The target is the flagellar protein FlgN from Bacillota.

Target sequence: MASLMETIIDVLVKEEEAYRLLIELSKKKTPIIINNDLDGLAKITEEEQDVVSEIQKYEKLRMQTMKDIADVTNHTGEELKLPDLIDMMSSRPSEQGQLREIHDKLKVTLDNMKRINEQNRELLQNSIDMVNFEINLLQAARRAPETADYDKGAYSTGSIMGSGTKTFDSRS

Starting binder sequence: MSEDSKKLAEAMGGLTEAIAILLNSDNPKIREAVAKIYTPERLKKRMLGFIAAFRIIEGLDNSEKYFKKLEKL

Backbone model:
Amino acid sequence: MASLMETIIDVLVKEEEAYRLLIELSKKKTPIIINNDLDGLAKITEEEQDVVSEIQKYEKLRMQTMKDIADVTNHTGEELKLPDLIDMMSSRPSEQGQLREIHDKLKVTLDNMKRINEQNRELLQNSIDMVNFEINLLQAARRAPETADYDKGAYSTGSIMGSGTKTFDSRS
Amino acid sequence: MSEDSKKLAEAMGGLTEAIAILLNSDNPKIREAVAKIYTPERLKKRMLGFIAAFRIIEGLDNSEKYFKKLEKL
Repeated sequence: MASLMETIIDVLVKEEEAYRLLIELSKKKTPIIINNDLDGLAKITEEEQDVVSEIQKYEKLRMQTMKDIADVTNHTGEELKLPDLIDMMSSRPSEQGQLREIHDKLKVTLDNMKRINEQNRELLQNSIDMVNFEINLLQAARRAPETADYDKGAYSTGSIMGSGTKTFDSRS
Repeated sequence: MSEDSKKLAEAMGGLTEAIAILLNSDNPKIREAVAKIYTPERLKKRMLGFIAAFRIIEGLDNSEKYFKKLEKL
């Protein structure tokens, strides 16, 4: 039991740290999206894949360790949750306290991930809307013989397309 | 395919089609202006940008899977 508790606490701490690193990478996506920095996006995507590989490793260890705990506590085949494990640990107050602390941290980390991902989805949608606006300009230009003269103006179709479309210019 | 992936694919296809129509316009002023704006180099860069945007969506979709797992703890 003591080694299983040490193992589950250690893997939960490491998993939570990996999720926090994933959040920091997701925060870096915000300026990348805003500035149309596709080279930066390719780099951050590679870093993200490395963190995801670590998370998958920790999840596998966590699931096996929880299974082993269920076996030694006569809950074989049951899906123990962290609150269930915490409740069972009243006789081990130091370990119980550590489990409560990491459980609370995981909840805070979850909320932060949700918030950052929602912000990044909104920014992506804004970028898609800009492409759709560009399509509308091109469709209007199909019917306007003076479209070539707009290249000399402040807001030509080319100027909008050139500056607003560089978000999709990536070379990794 | 997620809803965001579908929206991006529609935008990419719509943009590609809109440019192709103007490059084949009967009006030579339109063909020339559009070809000057959408050079082969710029079109390549634009398509690579769409590929990168699909990677953003894939990453966001994968992140959602992970925080759903986190909720179950």

Every structure and binding outcome described here is a computational prediction, not a measurement.

## Mutant 1: F50->Y

Q: What does F50->Y, in the binder's third helix, do to the starting design?

A: The modelled interaction gets much weaker. F50 packs against the target's V131, whereas Y50 makes no lasting contact with the target. Tyrosine adds only a hydroxyl, so this greasy spot probably has little tolerance for a polar group. The starting design remains the incumbent, the best so far.

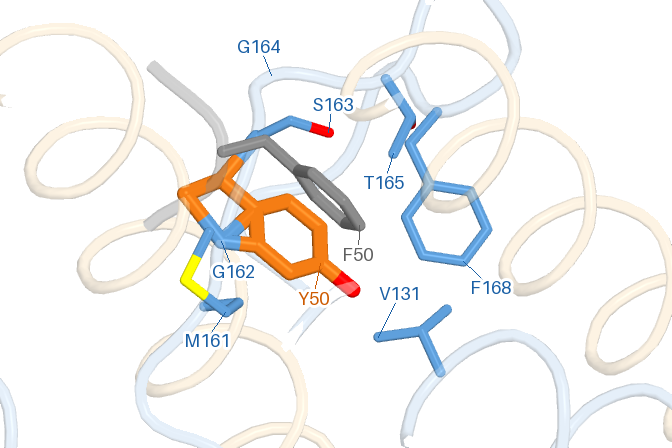
F50->Y near the target's V131, with the old side chain gray, the new one orange and target residues blue. Only one of the repeated predictions is pictured each time, with dashes for its possible hydrogen bonds; the description keeps to bonds found in a majority of the models.

## Mutant 2: L15->V

Q: How does the binder fare with L15->V in its first helix?

A: It is predicted to bind far more weakly. Valine reaches the same target residues as leucine, V131, E134 and I135, but the pose shifts and the binder's K7 loses its hold on the target's Q125 and I128. Leucine's extra length may help seat the helix. L15 stays.

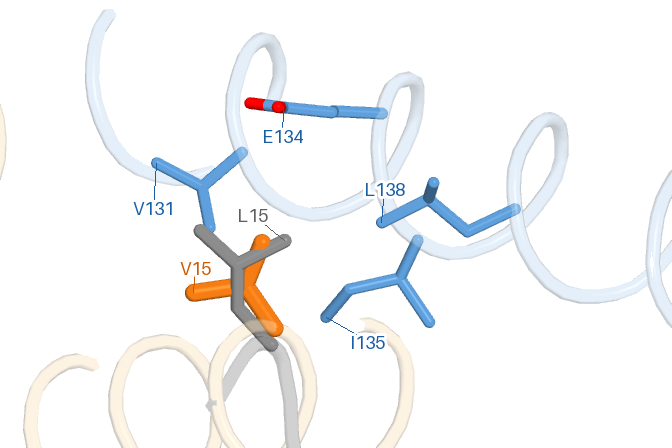
L15->V by the target's V131, E134, I135 and L138, with the old binder laid onto the new pose.

## Mutant 3: Y38->I

Q: What follows from Y38->I, in a binder loop?

A: Predicted affinity falls sharply. Y38 hydrogen-bonds to the target's E134 and packs against its L138. Isoleucine has neither ring nor hydroxyl, which may explain the drop, but the model cannot place this mutant reliably, so its contacts are uncertain. Y38 is retained.

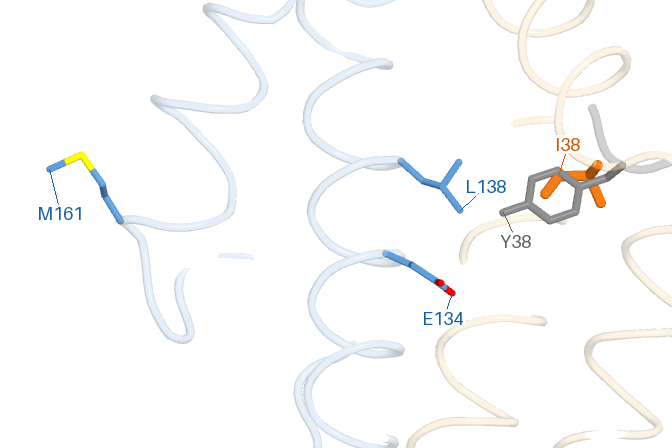
Y38->I beside the target's E134 and L138.

## Mutant 4: R46->H

Q: Where does R46->H, in the third helix, leave the design?

A: It scores below the incumbent. R46 forms a salt bridge with the target's E134, which histidine only grazes, probably because it is shorter and mostly uncharged. The binder's F67 also loses touch with the target's N117. The change is dropped.

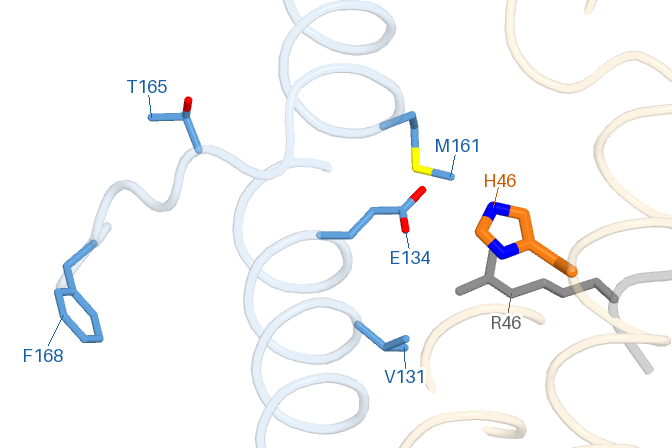
R46->H near the target's V131 and E134.

## Mutant 5: L60->M

Q: What is the effect of L60->M, further along that helix?

A: The modelled interaction gets stronger. Methionine packs against the target's N117, N120 and R121 as leucine does, though a backbone hydrogen bond to R121 disappears. The binder's F67 trades the target's N117 for Y19, and its K7 leaves the target's I128. These contacts do not clearly explain the gain; perhaps the flexible chain fits more easily. This mutant becomes the incumbent.

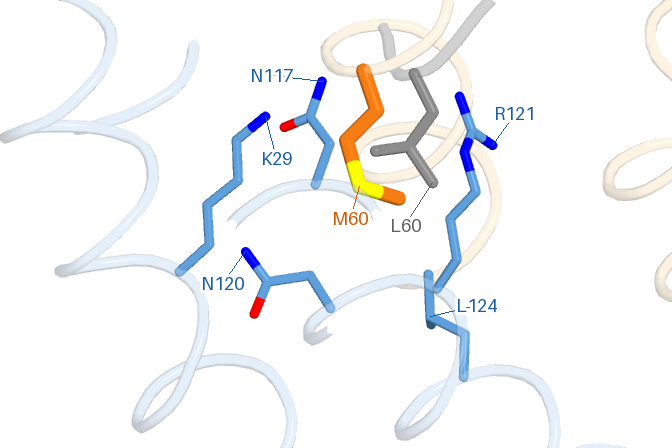
L60->M among the target's N117, N120, R121 and L124.

## Mutant 6: L73->A

Q: How does L73->A, at the binder's last residue, turn out?

A: Predicted affinity rises. Leucine rests against the target's R62, while alanine only brushes R62, K81, L82 and P83. The binder's A52 replaces its R55 against the target's L41, and M60 loses contact with the target's N120. No new contact obviously accounts for the result, though a small side chain may let the tail settle. A73 is carried forward with M60.

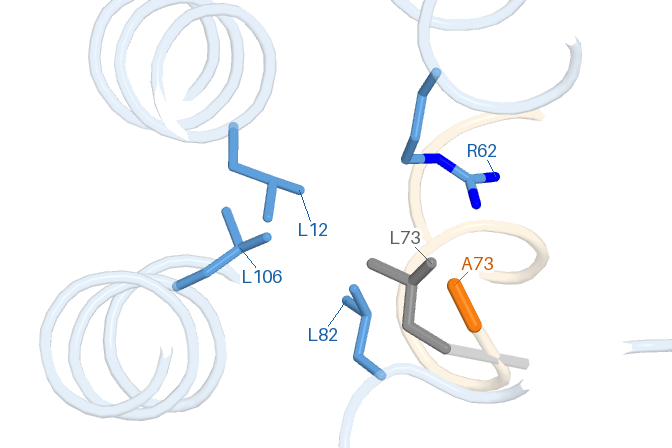
L73->A near the target's R62, L82 and L106.

## Mutant 7: K29->E

Q: What happens when K29->E reverses a charge in the binder's second helix?

A: The prediction is essentially unchanged. Neither lysine nor glutamate keeps a contact with the target, so the charge here seems to matter little. The binder keeps K29.

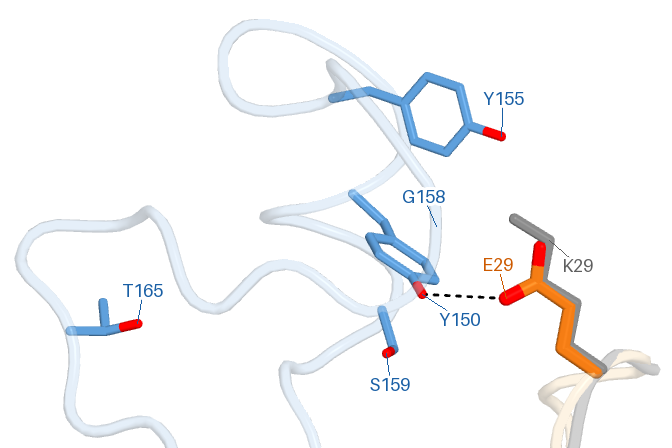
K29->E with the target's Y150, Y155 and S159.

## Mutant 8: A53->R

Q: What does the model make of A53->R, in the third helix?

A: The mutant is predicted to bind more tightly. Alanine hardly reaches the target's L124. Arginine packs against it and hydrogen-bonds to the target's N36, S127 and I33 backbone, so its long stalk and polar tip both find partners. This apparently outweighs the packing that the binder's A52, I56 and F67 lose with the target's L41, L124 and L110, respectively. R53 joins M60 and A73 in the incumbent.

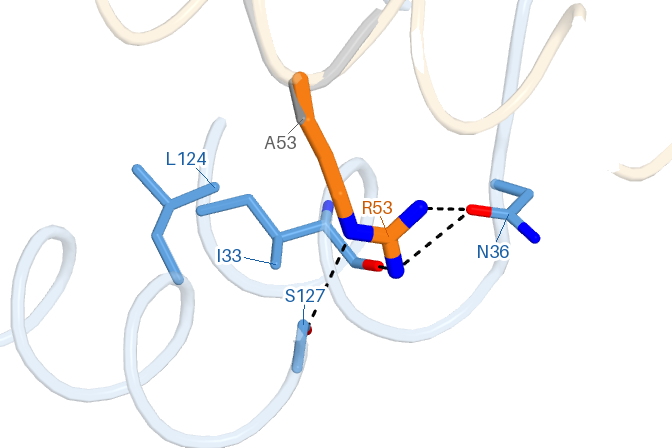
A53->R with the target's I33, N36, L124 and S127.

## Mutant 9: E64->L

Q: How does E64->L, also in the third helix, compare with the incumbent?

A: It scores far below. E64 makes a salt bridge with the target's R121, which leucine scarcely touches. The binder's F67 regains the target's L110, but that seems a poor exchange for a complementary charge. E64 stays.

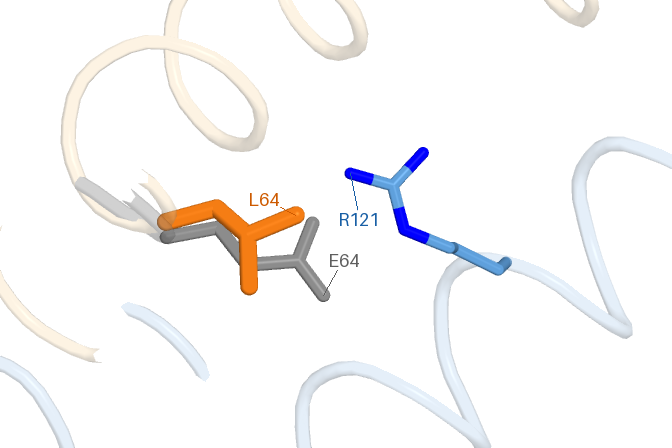
E64->L next to the target's R121.

## Mutant 10: R46->N

Q: What comes of R46->N?

A: By the model, the mutant is less likely to bind. The salt bridge to the target's E134 is gone, and asparagine finds no steady partner, although the binder's E71 now packs against the target's L110. Together with the histidine result, this suggests that polarity alone cannot replace arginine's reach and charge. R46 is kept.

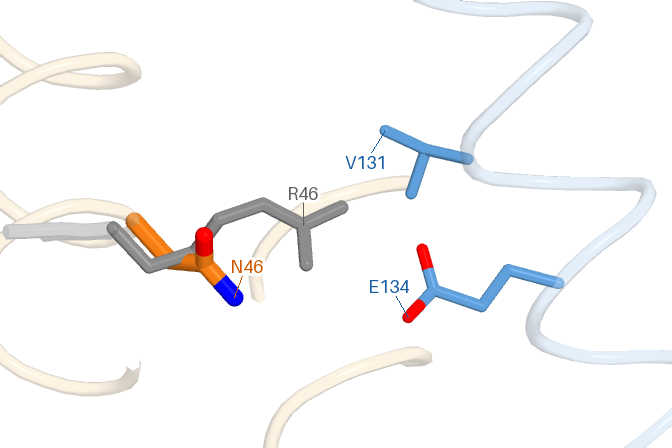
R46->N near the target's V131 and E134.

## Mutant 11: Y38->I

Q: What does Y38->I do when made in the current incumbent?

A: The modelled interaction again gets much weaker. Isoleucine packs against the target's L138 and A141 but loses tyrosine's contact with E134, including the hydrogen bond. The pose shifts: the binder's I19 and L43 gain packing around the target's L137, L138 and A141, while its D4, L8 and A11 let go of the target's R121, I128 and V131. Tyrosine therefore appears to help position the whole binder, and it stays.

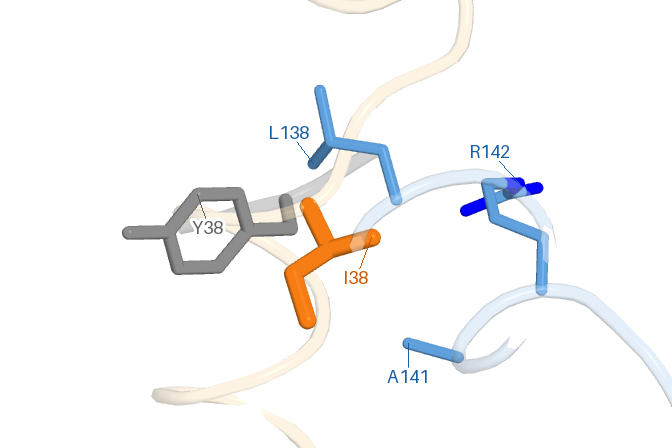
Y38->I by the target's L138, A141 and R142, with the old binder laid onto the new pose.

## Mutant 12: N27->K

Q: Does N27->K, in a binder loop, alter the prediction?

A: Predicted affinity holds about level. Asparagine has no regular target contact, and lysine merely skims the target's A144, which offers no partner for its charge. The incumbent stands.

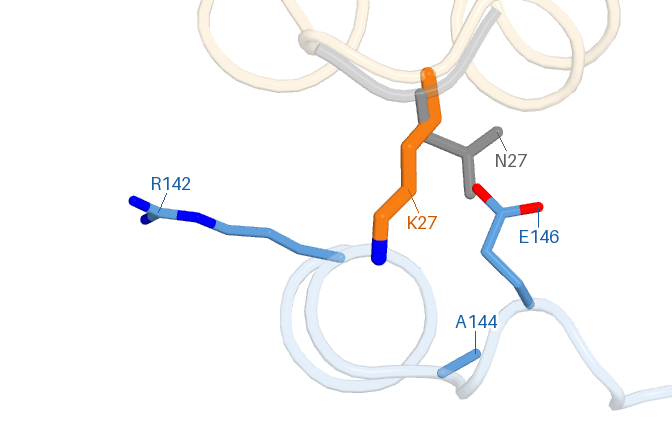
N27->K near the target's R142, A144 and E146.

## Mutant 13: M60->F

Q: How does the design respond to M60->F?

A: It is predicted to bind more weakly. Methionine lies against the target's N117 and R121. Phenylalanine keeps R121 but swaps N117 for N120 and L124, and the binder's I57 loses its own contact with L124. The rigid ring may crowd its neighbor, in a spot where flexible methionine also outscores branched leucine. M60 remains.

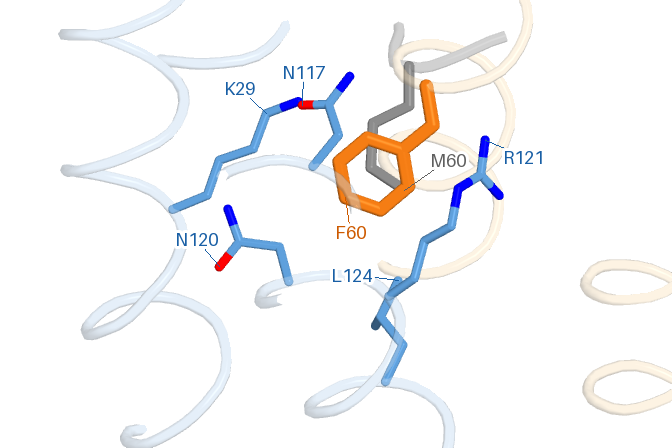
M60->F among the target's N117, N120, R121 and L124.

## Mutant 14: I21->L

Q: What is the result of I21->L, in the first helix?

A: The mutant scores about the same as the incumbent. Both isomers pack against the target's R142, so the position of the branch seems unimportant here. The change is not adopted.

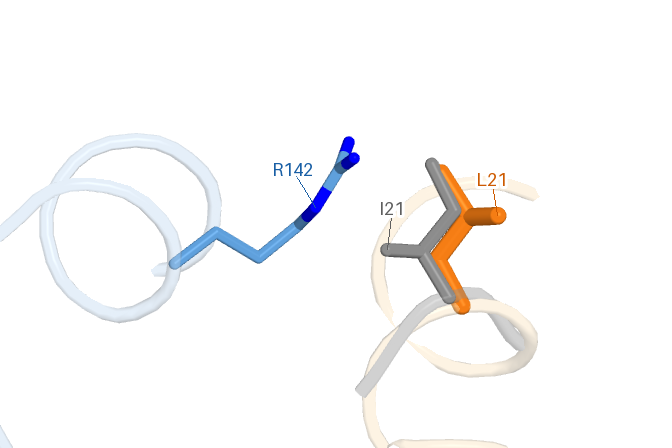
I21->L against the target's R142.

## Mutant 15: F50->Y

Q: How does F50->Y fare alongside R53, M60 and A73?

A: Predicted affinity falls steeply, as it does in the starting design. This time tyrosine keeps the contact with the target's V131, and the binder's A52, I56 and E71 gain packing with the target's L41, K29 and L110. The contacts thus do not explain the drop. The cost of putting a hydroxyl in a nonpolar setting would fit both results. F50 is retained.

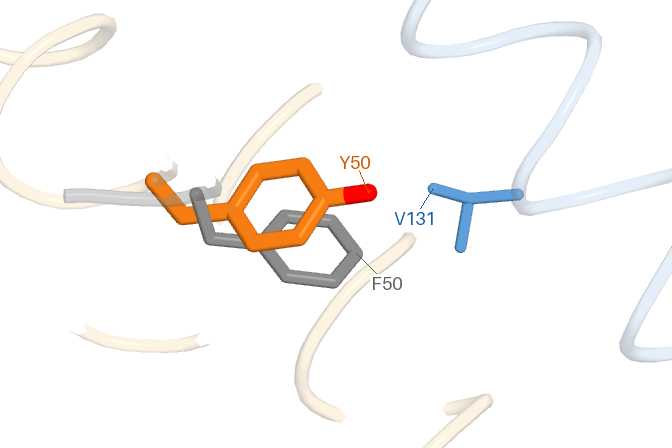
F50->Y beside the target's V131.

## Mutant 16: F67->M

Q: What does F67->M, late in the third helix, do?

A: The modelled interaction hardly changes. Like phenylalanine, methionine packs against the target's Y19, M113 and K114 and hydrogen-bonds to Y19 through its backbone. It also reaches the target's L110, and the binder's A52 meets the target's L41, with no evident benefit. The incumbent keeps F67.

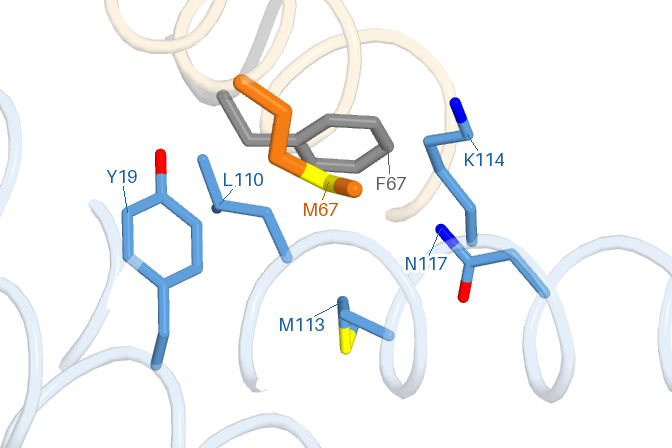
F67->M among the target's Y19, L110, M113 and K114.

## Mutant 17: F67->L

Q: And what about F67->L?

A: It scores roughly level with the incumbent. Leucine reproduces methionine's contacts with the target's Y19, L110, M113 and K114, and the binder's A52 again meets the target's L41. This site seems to accept sizeable hydrophobic side chains with or without a ring. F67 stays.

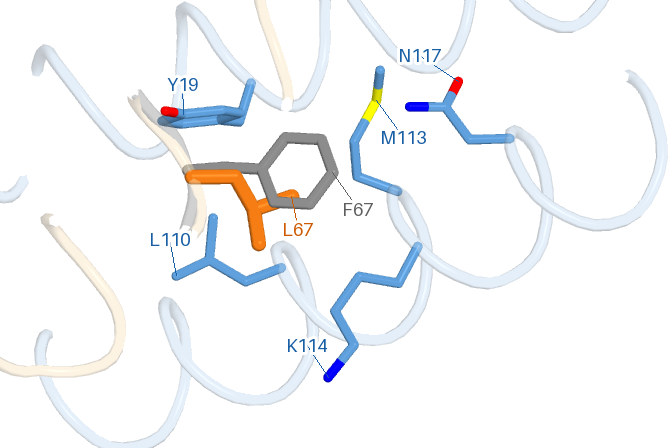
F67->L among the target's Y19, L110, M113 and K114.

## The final design

The best design overall is mutant 8, which carries A53->R, L60->M and L73->A. It scores far above the starting design, and the model is confident of its interface.

Final binder sequence: MSEDSKKLAEAMGGLTEAIAILLNSDNPKIREAVAKIYTPERLKKRMLGFIARFRIIEGMDNSEKYFKKLEKA

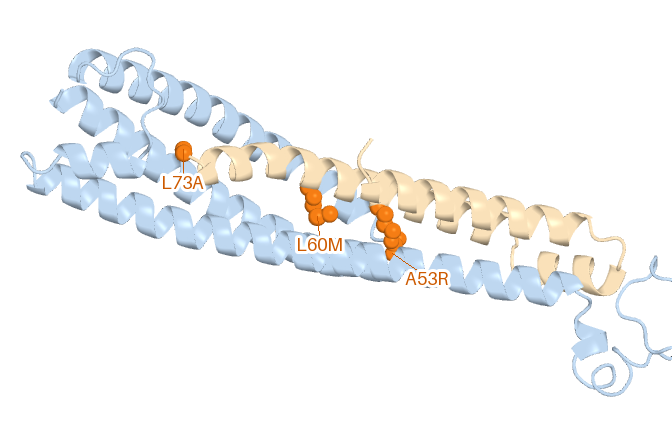
The whole final complex, with the target pale blue, the binder pale orange and the side chains that differ from the start as orange spheres.

## What FlgN wants from a binder

The predictions favor hydrophobic packing along the target's V131, I135 and L138, flanked by matched charges. The binder's L15 and F50 carry much of that packing, and its Y38 combines a ring against L138 with a hydrogen bond to E134. The target's E134 also favors a long, positive partner, the binder's R46. The target's R121 meets the binder's acidic D4, D61 and E64, of which only E64 is tested.

Elsewhere, the model prefers arginine at binder position 53, reaching the target's I33, N36, L124 and S127, flexible methionine at 60 and small alanine at 73. Position 67 accepts phenylalanine, methionine or leucine, and position 21 accepts isoleucine or leucine. The changes tried at 27 and 29, which lack firm target contacts, make little difference.

The predictions argue against shortening the binder's L15, adding a hydroxyl to F50, replacing Y38 with isoleucine, putting a ring at 60, or giving up the salt bridges of R46 and E64.